# Antibody recognition of a Clostridium phage-related protein

The target was a putative phage-related transcriptional factor from Clostridium.

Target sequence (residues cited without a prefix): MIKIYISDLLGKYKKNQAWLAQETGIRPASISNFYYEKVKRIELDQLEAIYKAFKQLDKNIKFTDIINIVDNEEKAKD

Starting antibody Fv (heavy chain H: and light chain L:, each numbered sequentially): VH: QVQLVQSGAEVKKPGASVKVSCKASGYLSIYDRINWMRQAPGQGLEWMGWIEPLFSDTKYADKFQGRVTFTLDTSISTAYMELSRLRSDDTAVYYCARDNSYNTYFRYWGQGTLVTVSS VL: DVVMTQSPLSLPVTLGQPASISCRSSQSLLHSPHKNNLHWYLQKPGQSPQLLIYKVSNRASGVPDRFSGSGSGTDFTLKISRVEAEDVGVYYCMQSVGAVDTFGQGTKLEIK

Predicted starting complex, target first:
Amino acid sequence: MIKIYISDLLGKYKKNQAWLAQETGIRPASISNFYYEKVKRIELDQLEAIYKAFKQLDKNIKFTDIINIVDNEEKAKD
Amino acid sequence: QVQLVQSGAEVKKPGASVKVSCKASGYLSIYDRINWMRQAPGQGLEWMGWIEPLFSDTKYADKFQGRVTFTLDTSISTAYMELSRLRSDDTAVYYCARDNSYNTYFRYWGQGTLVTVSS
Amino acid sequence: DVVMTQSPLSLPVTLGQPASISCRSSQSLLHSPHKNNLHWYLQKPGQSPQLLIYKVSNRASGVPDRFSGSGSGTDFTLKISRVEAEDVGVYYCMQSVGAVDTFGQGTKLEIK
């Protein structure tokens, strides 16, 4: 399935939804929907803005840290 | 095998701008960043920021924000650093170095470009 | 910004003897997911810097095994078990754990 990691990233960098809305220019309501994973679509320019915002905090960020395909079992691979 | 080749030395007057090029051998993937550092005579290394092909994203160290611009021409694998409103304390050797989001250390460095700012 | 502080700043060493360089961060790196992003470079006279050690303890390709790195948190160390003439230059630590990369001030190693 596709998972959005925005809540995990905000927690990891000790930032809140208001910071992300300010940094990206995305409406707070849309940020809230991303945070709670209540979306069925996300615009490409929103993804770009979110990536750039977290990249300014950590140069090690990859695009797949924001949105990725995950296995529902979420187990270590052997 | 990976080489970064920089443009030649520059002599500039205060108030001018300088543009240094850094050509990477081979292809730049979307996460391959070009970082810029400088080293004033007899001084240590100072990180200036980076440019990444993905979304043409940039980061500038606060000290240089508003005076430096990084650009990238992916068709020729060449990064550019432009520093404006030069002053005498901008005299330094400017280095480019390549990293990426998986490995944020600088394995390969350009040869350096001396920029001298004098009246 | 994380300030990296090297000690000593000047290191005269007798050929064949060990050398040790300290690098201390102004903030503990332990709580970063990138806590091991501490690297060492050597700038030989008249040359560009070259990578010696990446991620605390990994030697770069072509670096002799007399070079080793260790440390965590705020305190990191580069050791040279037996100094050779080709080791002369300025050694820099660098952190890349977050938004801004920072270098130590450099340690000048000389043969006395």

All structures and outcomes described here are computed predictions, unverified by experiment.

## The loops around K59 and N60

Under H:R33→G, H:T104→P and L:P33→N, the interface was predicted to become much weaker than in the starting design, the initial reference. H:R33 had lain against K59 and hydrogen-bonded to its backbone, H:T104 had touched K59 and bonded to N60, and L:P33 had rested on K12. The mutant could not be placed reliably on the target, and no single mutation could be blamed.

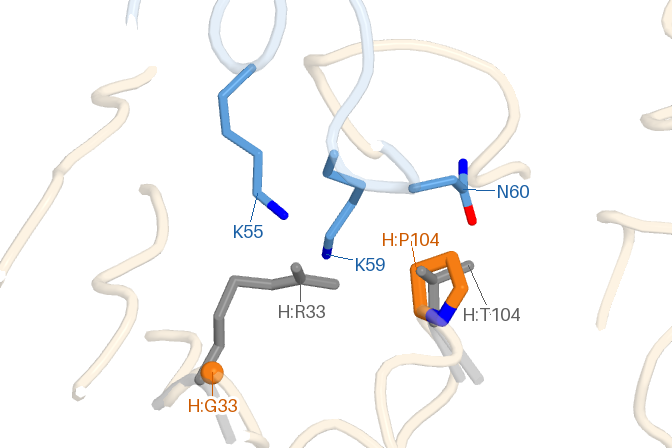
H:T104→P and H:R33→G on the reference pose near K55, K59 and N60, with old side chains gray, new ones orange and target residues blue. Each close-up shows one of several predicted models, with close polar atoms joined by dashes; a bond that most other predictions lack is treated as absent in the text.

The verdict on H:R33→E alone was a large predicted destabilization of binding. The arginine had sat close to the like charges of K55 and K59, yet reversing its charge left no dependable binding mode. Because H:E52, H:D99 and L:D101 already paired with those lysines, another carboxylate may have overloaded the site with negative charge.

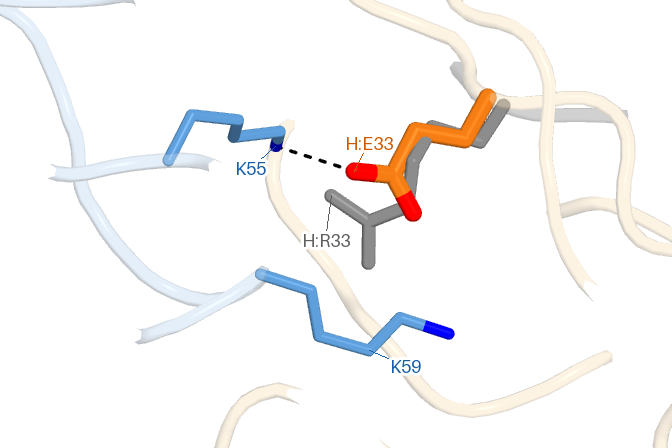
H:R33→E beside K55 and K59.

H:S101→D, H:T104→H and L:A99→S left the antibody a far weaker predicted binder. H:S101 had hydrogen-bonded to K55 and the I61 backbone, H:T104 to N60, and the L:A99 backbone to that of L57. The new contacts were uncertain, but the larger CDR-H3 side chains may have fitted poorly around N60.

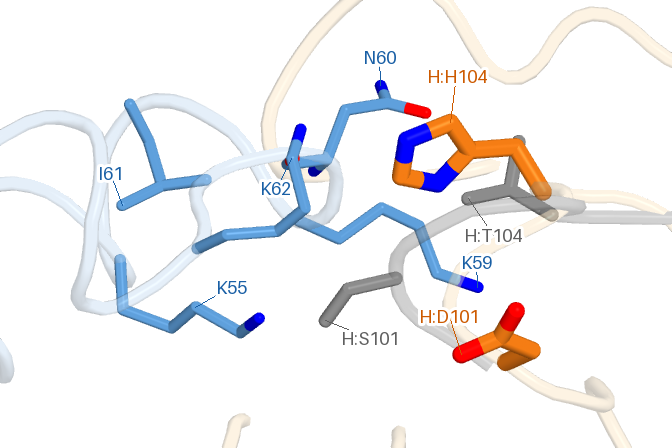
H:S101→D and H:T104→H on the reference pose, with K55, K59, N60, I61 and K62.

## CDR-L3 beside D58

For L:G98→L, binding was expected to rise. The glycine had offered only a main-chain hydrogen bond to the K59 backbone. Leucine kept that bond and laid its side chain against D58, plausibly covering more of the target loop. This mutant became the reference.

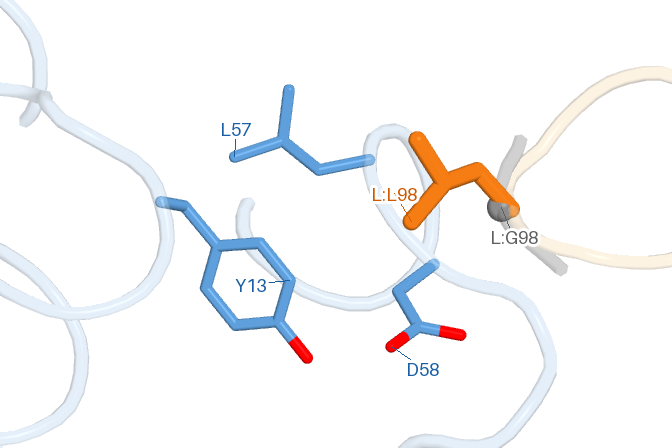
L:G98→L with Y13, L57 and D58.

## The heavy chain along the Y51 helix

The mutant with H:Y31→D, H:R33→G and H:D57→V was classed as reducing predicted affinity. H:Y31 had leaned on K62 and bonded to the F63 backbone, whereas aspartate only grazed K62. Glycine gave up the hold of H:R33 on K59, and the bond from H:S101 to K55 also disappeared. Valine reached Y51, K52 and K55 where H:D57 had met only K52, and H:E52 settled against Y51, but the losses apparently outweighed this wider contact.

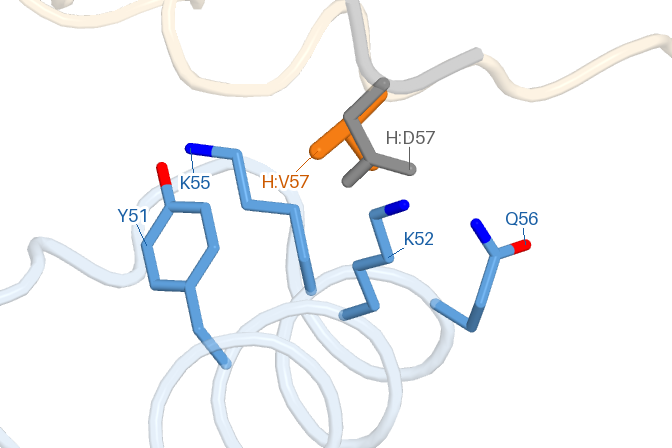
H:D57→V with Y51, K52, K55 and Q56.

## Both chains at the L57–N60 loop

Placed in the reference, H:N35→K, H:D99→S and L:S96→Y appeared highly unfavorable to modelled binding. H:D99 had formed a salt bridge with K59, while H:N35 and L:S96 had only brushed K59 and N60, respectively. No credible complex emerged. Removing an acid while adding a lysine probably made the site inhospitable to K59, although the bulky tyrosine could also have contributed.

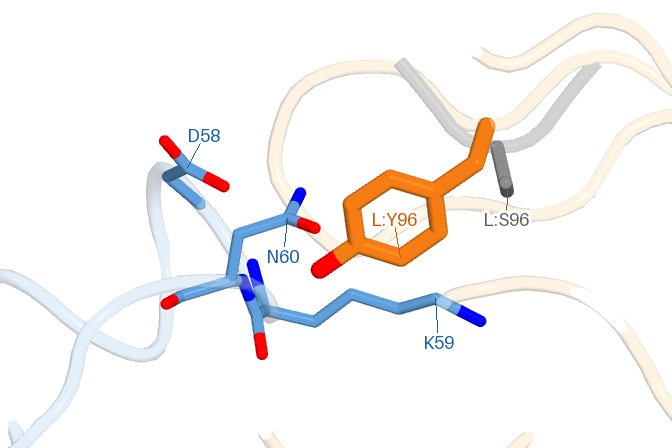
L:S96→Y on the reference pose, with D58, K59 and N60.

With H:N35→Y, H:S101→V and L:N37→Y, the computed interface became much weaker. Valine lacked the hydroxyl with which H:S101 could bond to K55, and aromatic rings replaced asparagines that had lightly touched K59 and N60. The mutant's geometry was unresolved, but such light contact may not have meant room for a ring.

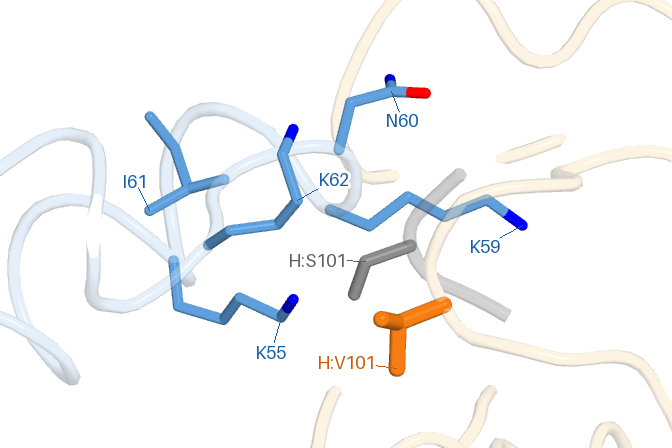
H:S101→V on the reference pose, with K55, K59, N60, I61 and K62.

L:A99→S was judged neutral for predicted binding. Alanine had rested on L57. Serine kept that contact, reached D58 and made hydrogen bonds with the backbones of Q56 and L57, while L:D101 lost its packing against K59. The new bonds may only have repaid the cost of taking a hydroxyl out of water, and the reference kept alanine.

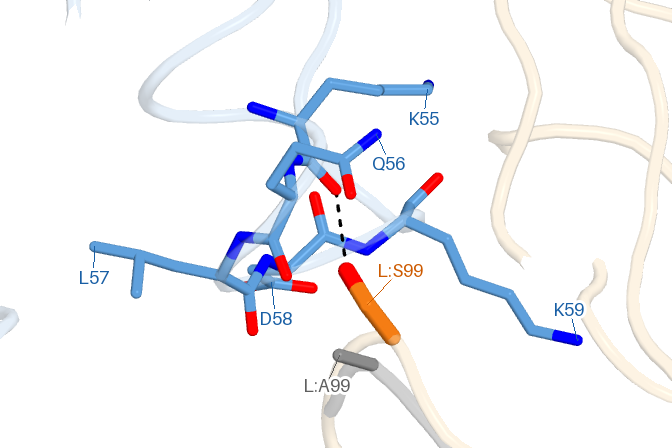
L:A99→S with K55, Q56, L57, D58 and K59.

L:S96→E, L:V97→N and L:L98→K made the antibody a much poorer binder in the prediction. L:S96 had skimmed N60, L:V97 had skimmed D58 and N60, and L:L98 had covered D58 while bonding to the K59 backbone. Lysine might in principle have paired with D58, but no trustworthy arrangement was found, and the old contacts did not reveal which mutation was responsible.

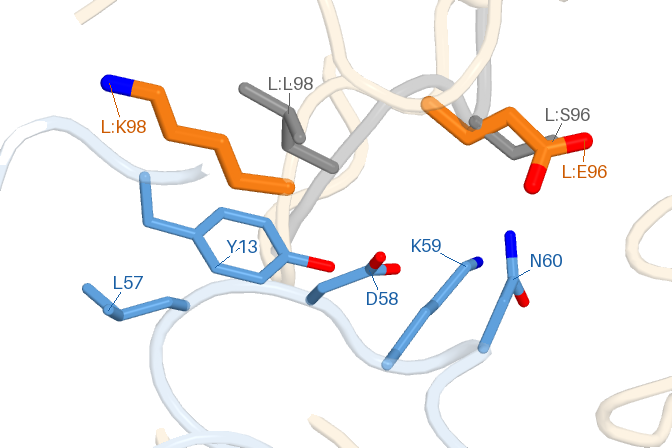
L:L98→K and L:S96→E with Y13, L57, D58, K59 and N60.

## CDR-H2 on the helix and the CDR3 loops

For H:L54→I, L:S96→A and L:L98→D, the model expected binding to increase. Isoleucine lay on Y51 as leucine had, and alanine only grazed K59 and N60. Aspartate gave up the packing on D58 but retained the main-chain bond to K59. Elsewhere, H:K59 gained a hydrogen bond to Q56, the H:S101 backbone gained one to N60, L:A99 shifted from L57 to Q56, and L:D101 ceased packing against K59. The benefit may therefore have come from a small resettling of the interface. All three mutations passed into the reference.

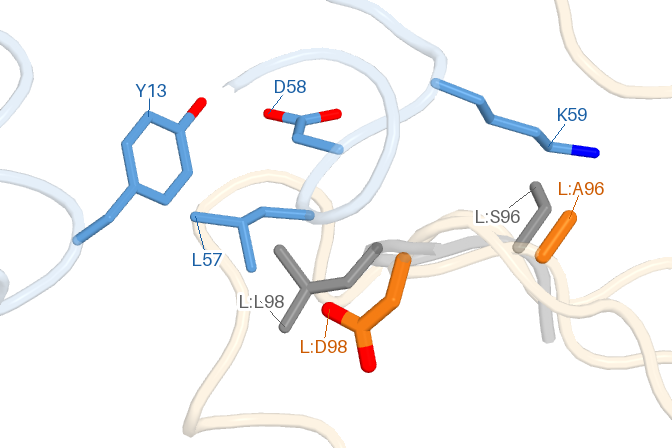
L:L98→D and L:S96→A with Y13, L57, D58 and K59.

The reversion H:I54→L was classed as neutral for computed affinity, and the reference stood. Either isomer supplied an aliphatic surface for Y51. This suggested that the preceding gain had come from one or both light-chain mutations.

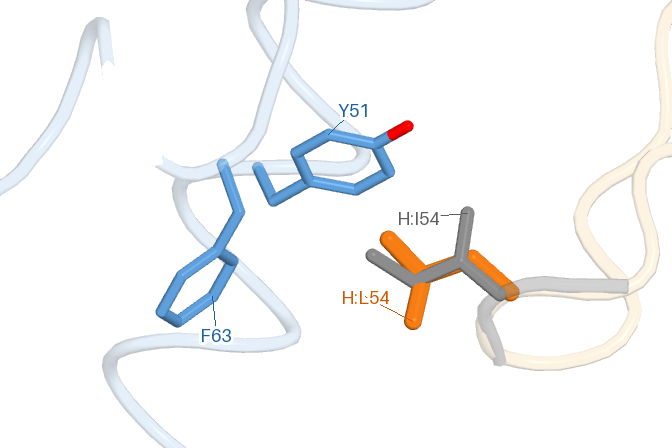
H:I54→L with Y51 and F63.

Introduced together, H:I54→L, H:D57→V and H:T104→P seemed favorable to predicted binding. Leucine stayed on Y51. Valine extended the aspartate's contact with K52 to Y51 and K55, whose ring and methylene chain suit a nonpolar partner. Proline lay against N60, whereas threonine had lain against K59. H:R33 gained a bond to N60, H:K59 bonded to the Q56 backbone and L:A99 regained L57, while the H:S101 backbone bond to N60 and the packing of L:H34 on D58 were lost.

This mutant became the reference. Since the leucine alone had been neutral, the gain probably lay with valine, proline or both, although each had earlier appeared in an unfavorable combination containing H:R33→G.

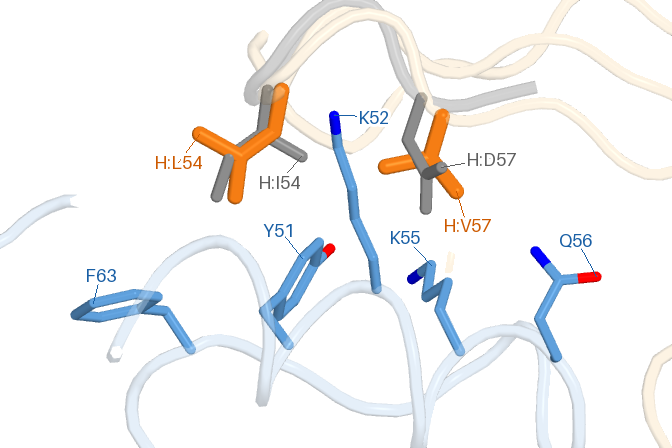
H:D57→V and H:I54→L with Y51, K52, K55, Q56 and F63.

## The partners of K55 and K59

Under H:S101→Y, the modelled interface became far weaker. Serine had fitted against N60 while hydrogen-bonding to K55 and the K59 backbone, and tyrosine yielded no convincing complex. This single mutation suggested a tight space suited to a small hydroxyl group, consistent with the earlier mutants carrying aspartate or valine there.

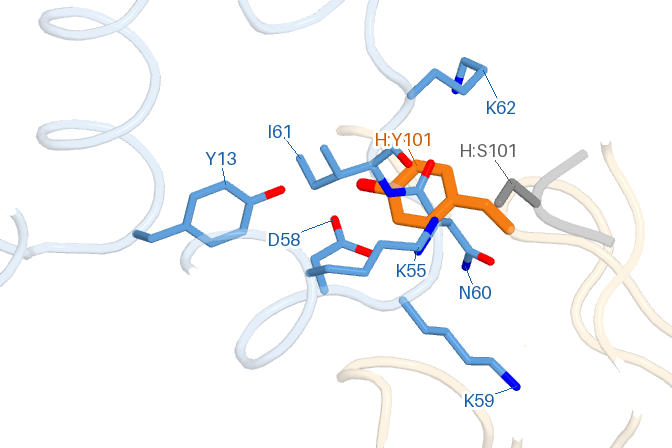
H:S101→Y on the reference pose, with Y13, K55, D58, K59, N60, I61 and K62.

H:E52→W, H:V57→W and L:D98→Y were together judged strongly destabilizing for predicted binding. H:E52 had hydrogen-bonded to Y51 and formed a salt bridge with K55, H:V57 had fitted against the same helix, and L:D98 had bonded to K59 through the main chain. The mutant had no well-defined position. Loss of the charge pair and crowding by the tryptophans were plausible causes, inseparable from any effect of the tyrosine.

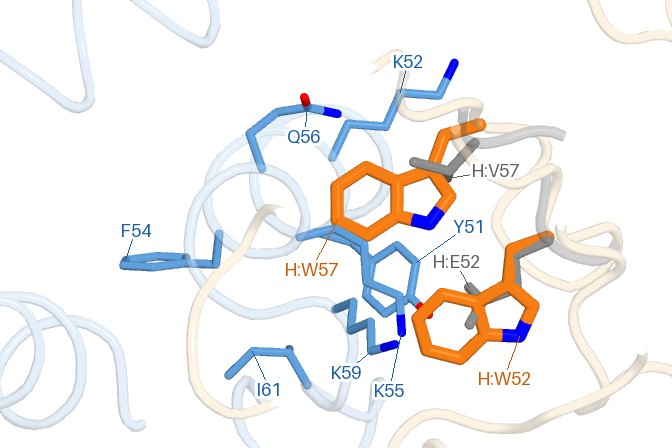
H:V57→W and H:E52→W on the reference pose, with Y51, K52, F54, K55, Q56, K59 and I61.

H:R33→M, L:A96→S and L:A99→S left the antibody an about equally good predicted binder and were not retained. Methionine still lay along K59, shedding both the arginine's hydrogen bonds and its like-charge repulsion, changes that may have cancelled out. L:S96 remained marginal at N60, while L:S99 kept L57, reached D58 and traded packing on Q56 for a bond to its backbone. H:N35 gained a bond to K59, and H:P104 moved from N60 to K59.

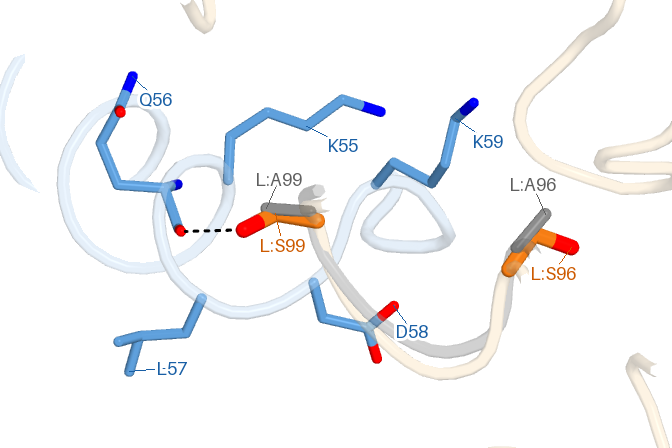
L:A99→S and L:A96→S with K55, Q56, L57, D58 and K59.

## The interface as a whole

The best design of the series differed from the start by H:D57→V, H:T104→P, L:S96→A and L:G98→D, and was predicted to bind far better.

Its sequence: VH: QVQLVQSGAEVKKPGASVKVSCKASGYLSIYDRINWMRQAPGQGLEWMGWIEPLFSVTKYADKFQGRVTFTLDTSISTAYMELSRLRSDDTAVYYCARDNSYNPYFRYWGQGTLVTVSS VL: DVVMTQSPLSLPVTLGQPASISCRSSQSLLHSPHKNNLHWYLQKPGQSPQLLIYKVSNRASGVPDRFSGSGSGTDFTLKISRVEAEDVGVYYCMQAVDAVDTFGQGTKLEIK

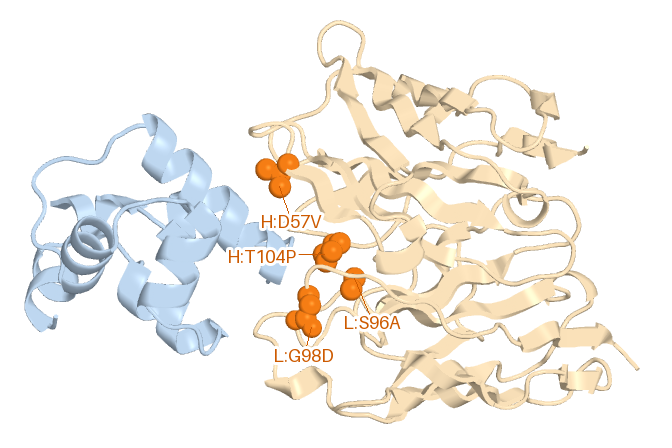
The final complex, with the target pale blue, the antibody pale orange and side chains that differ from the start as orange spheres.

The predictions favored a binder that surrounded K59. The acids H:D99 and L:D101 met its charge, H:W50 and a long side chain at H:33 (arginine, or apparently methionine) lay alongside it, and the main chain at L:98 bonded to its backbone. Around the adjacent N60 they favored compact residues, most clearly serine at H:101. Proline at H:104, alanine at L:96 and aspartate at L:98 were supported only in combinations.

Along the helix, the predictions favored glutamate at H:52 for Y51 and K55, with moderate aliphatic side chains nearby: leucine or isoleucine at H:54 and, in combination, valine at H:57. The aromatic H:Y31 and H:F55 extended the contact toward K62 and F63. The predictions argued directly against glutamate at H:33 and tyrosine at H:101. On the less specific evidence of combined mutations, they also disfavored glycine at H:33, removal of the acids paired with K55 and K59, and large side chains at H:35, H:57 or L:96.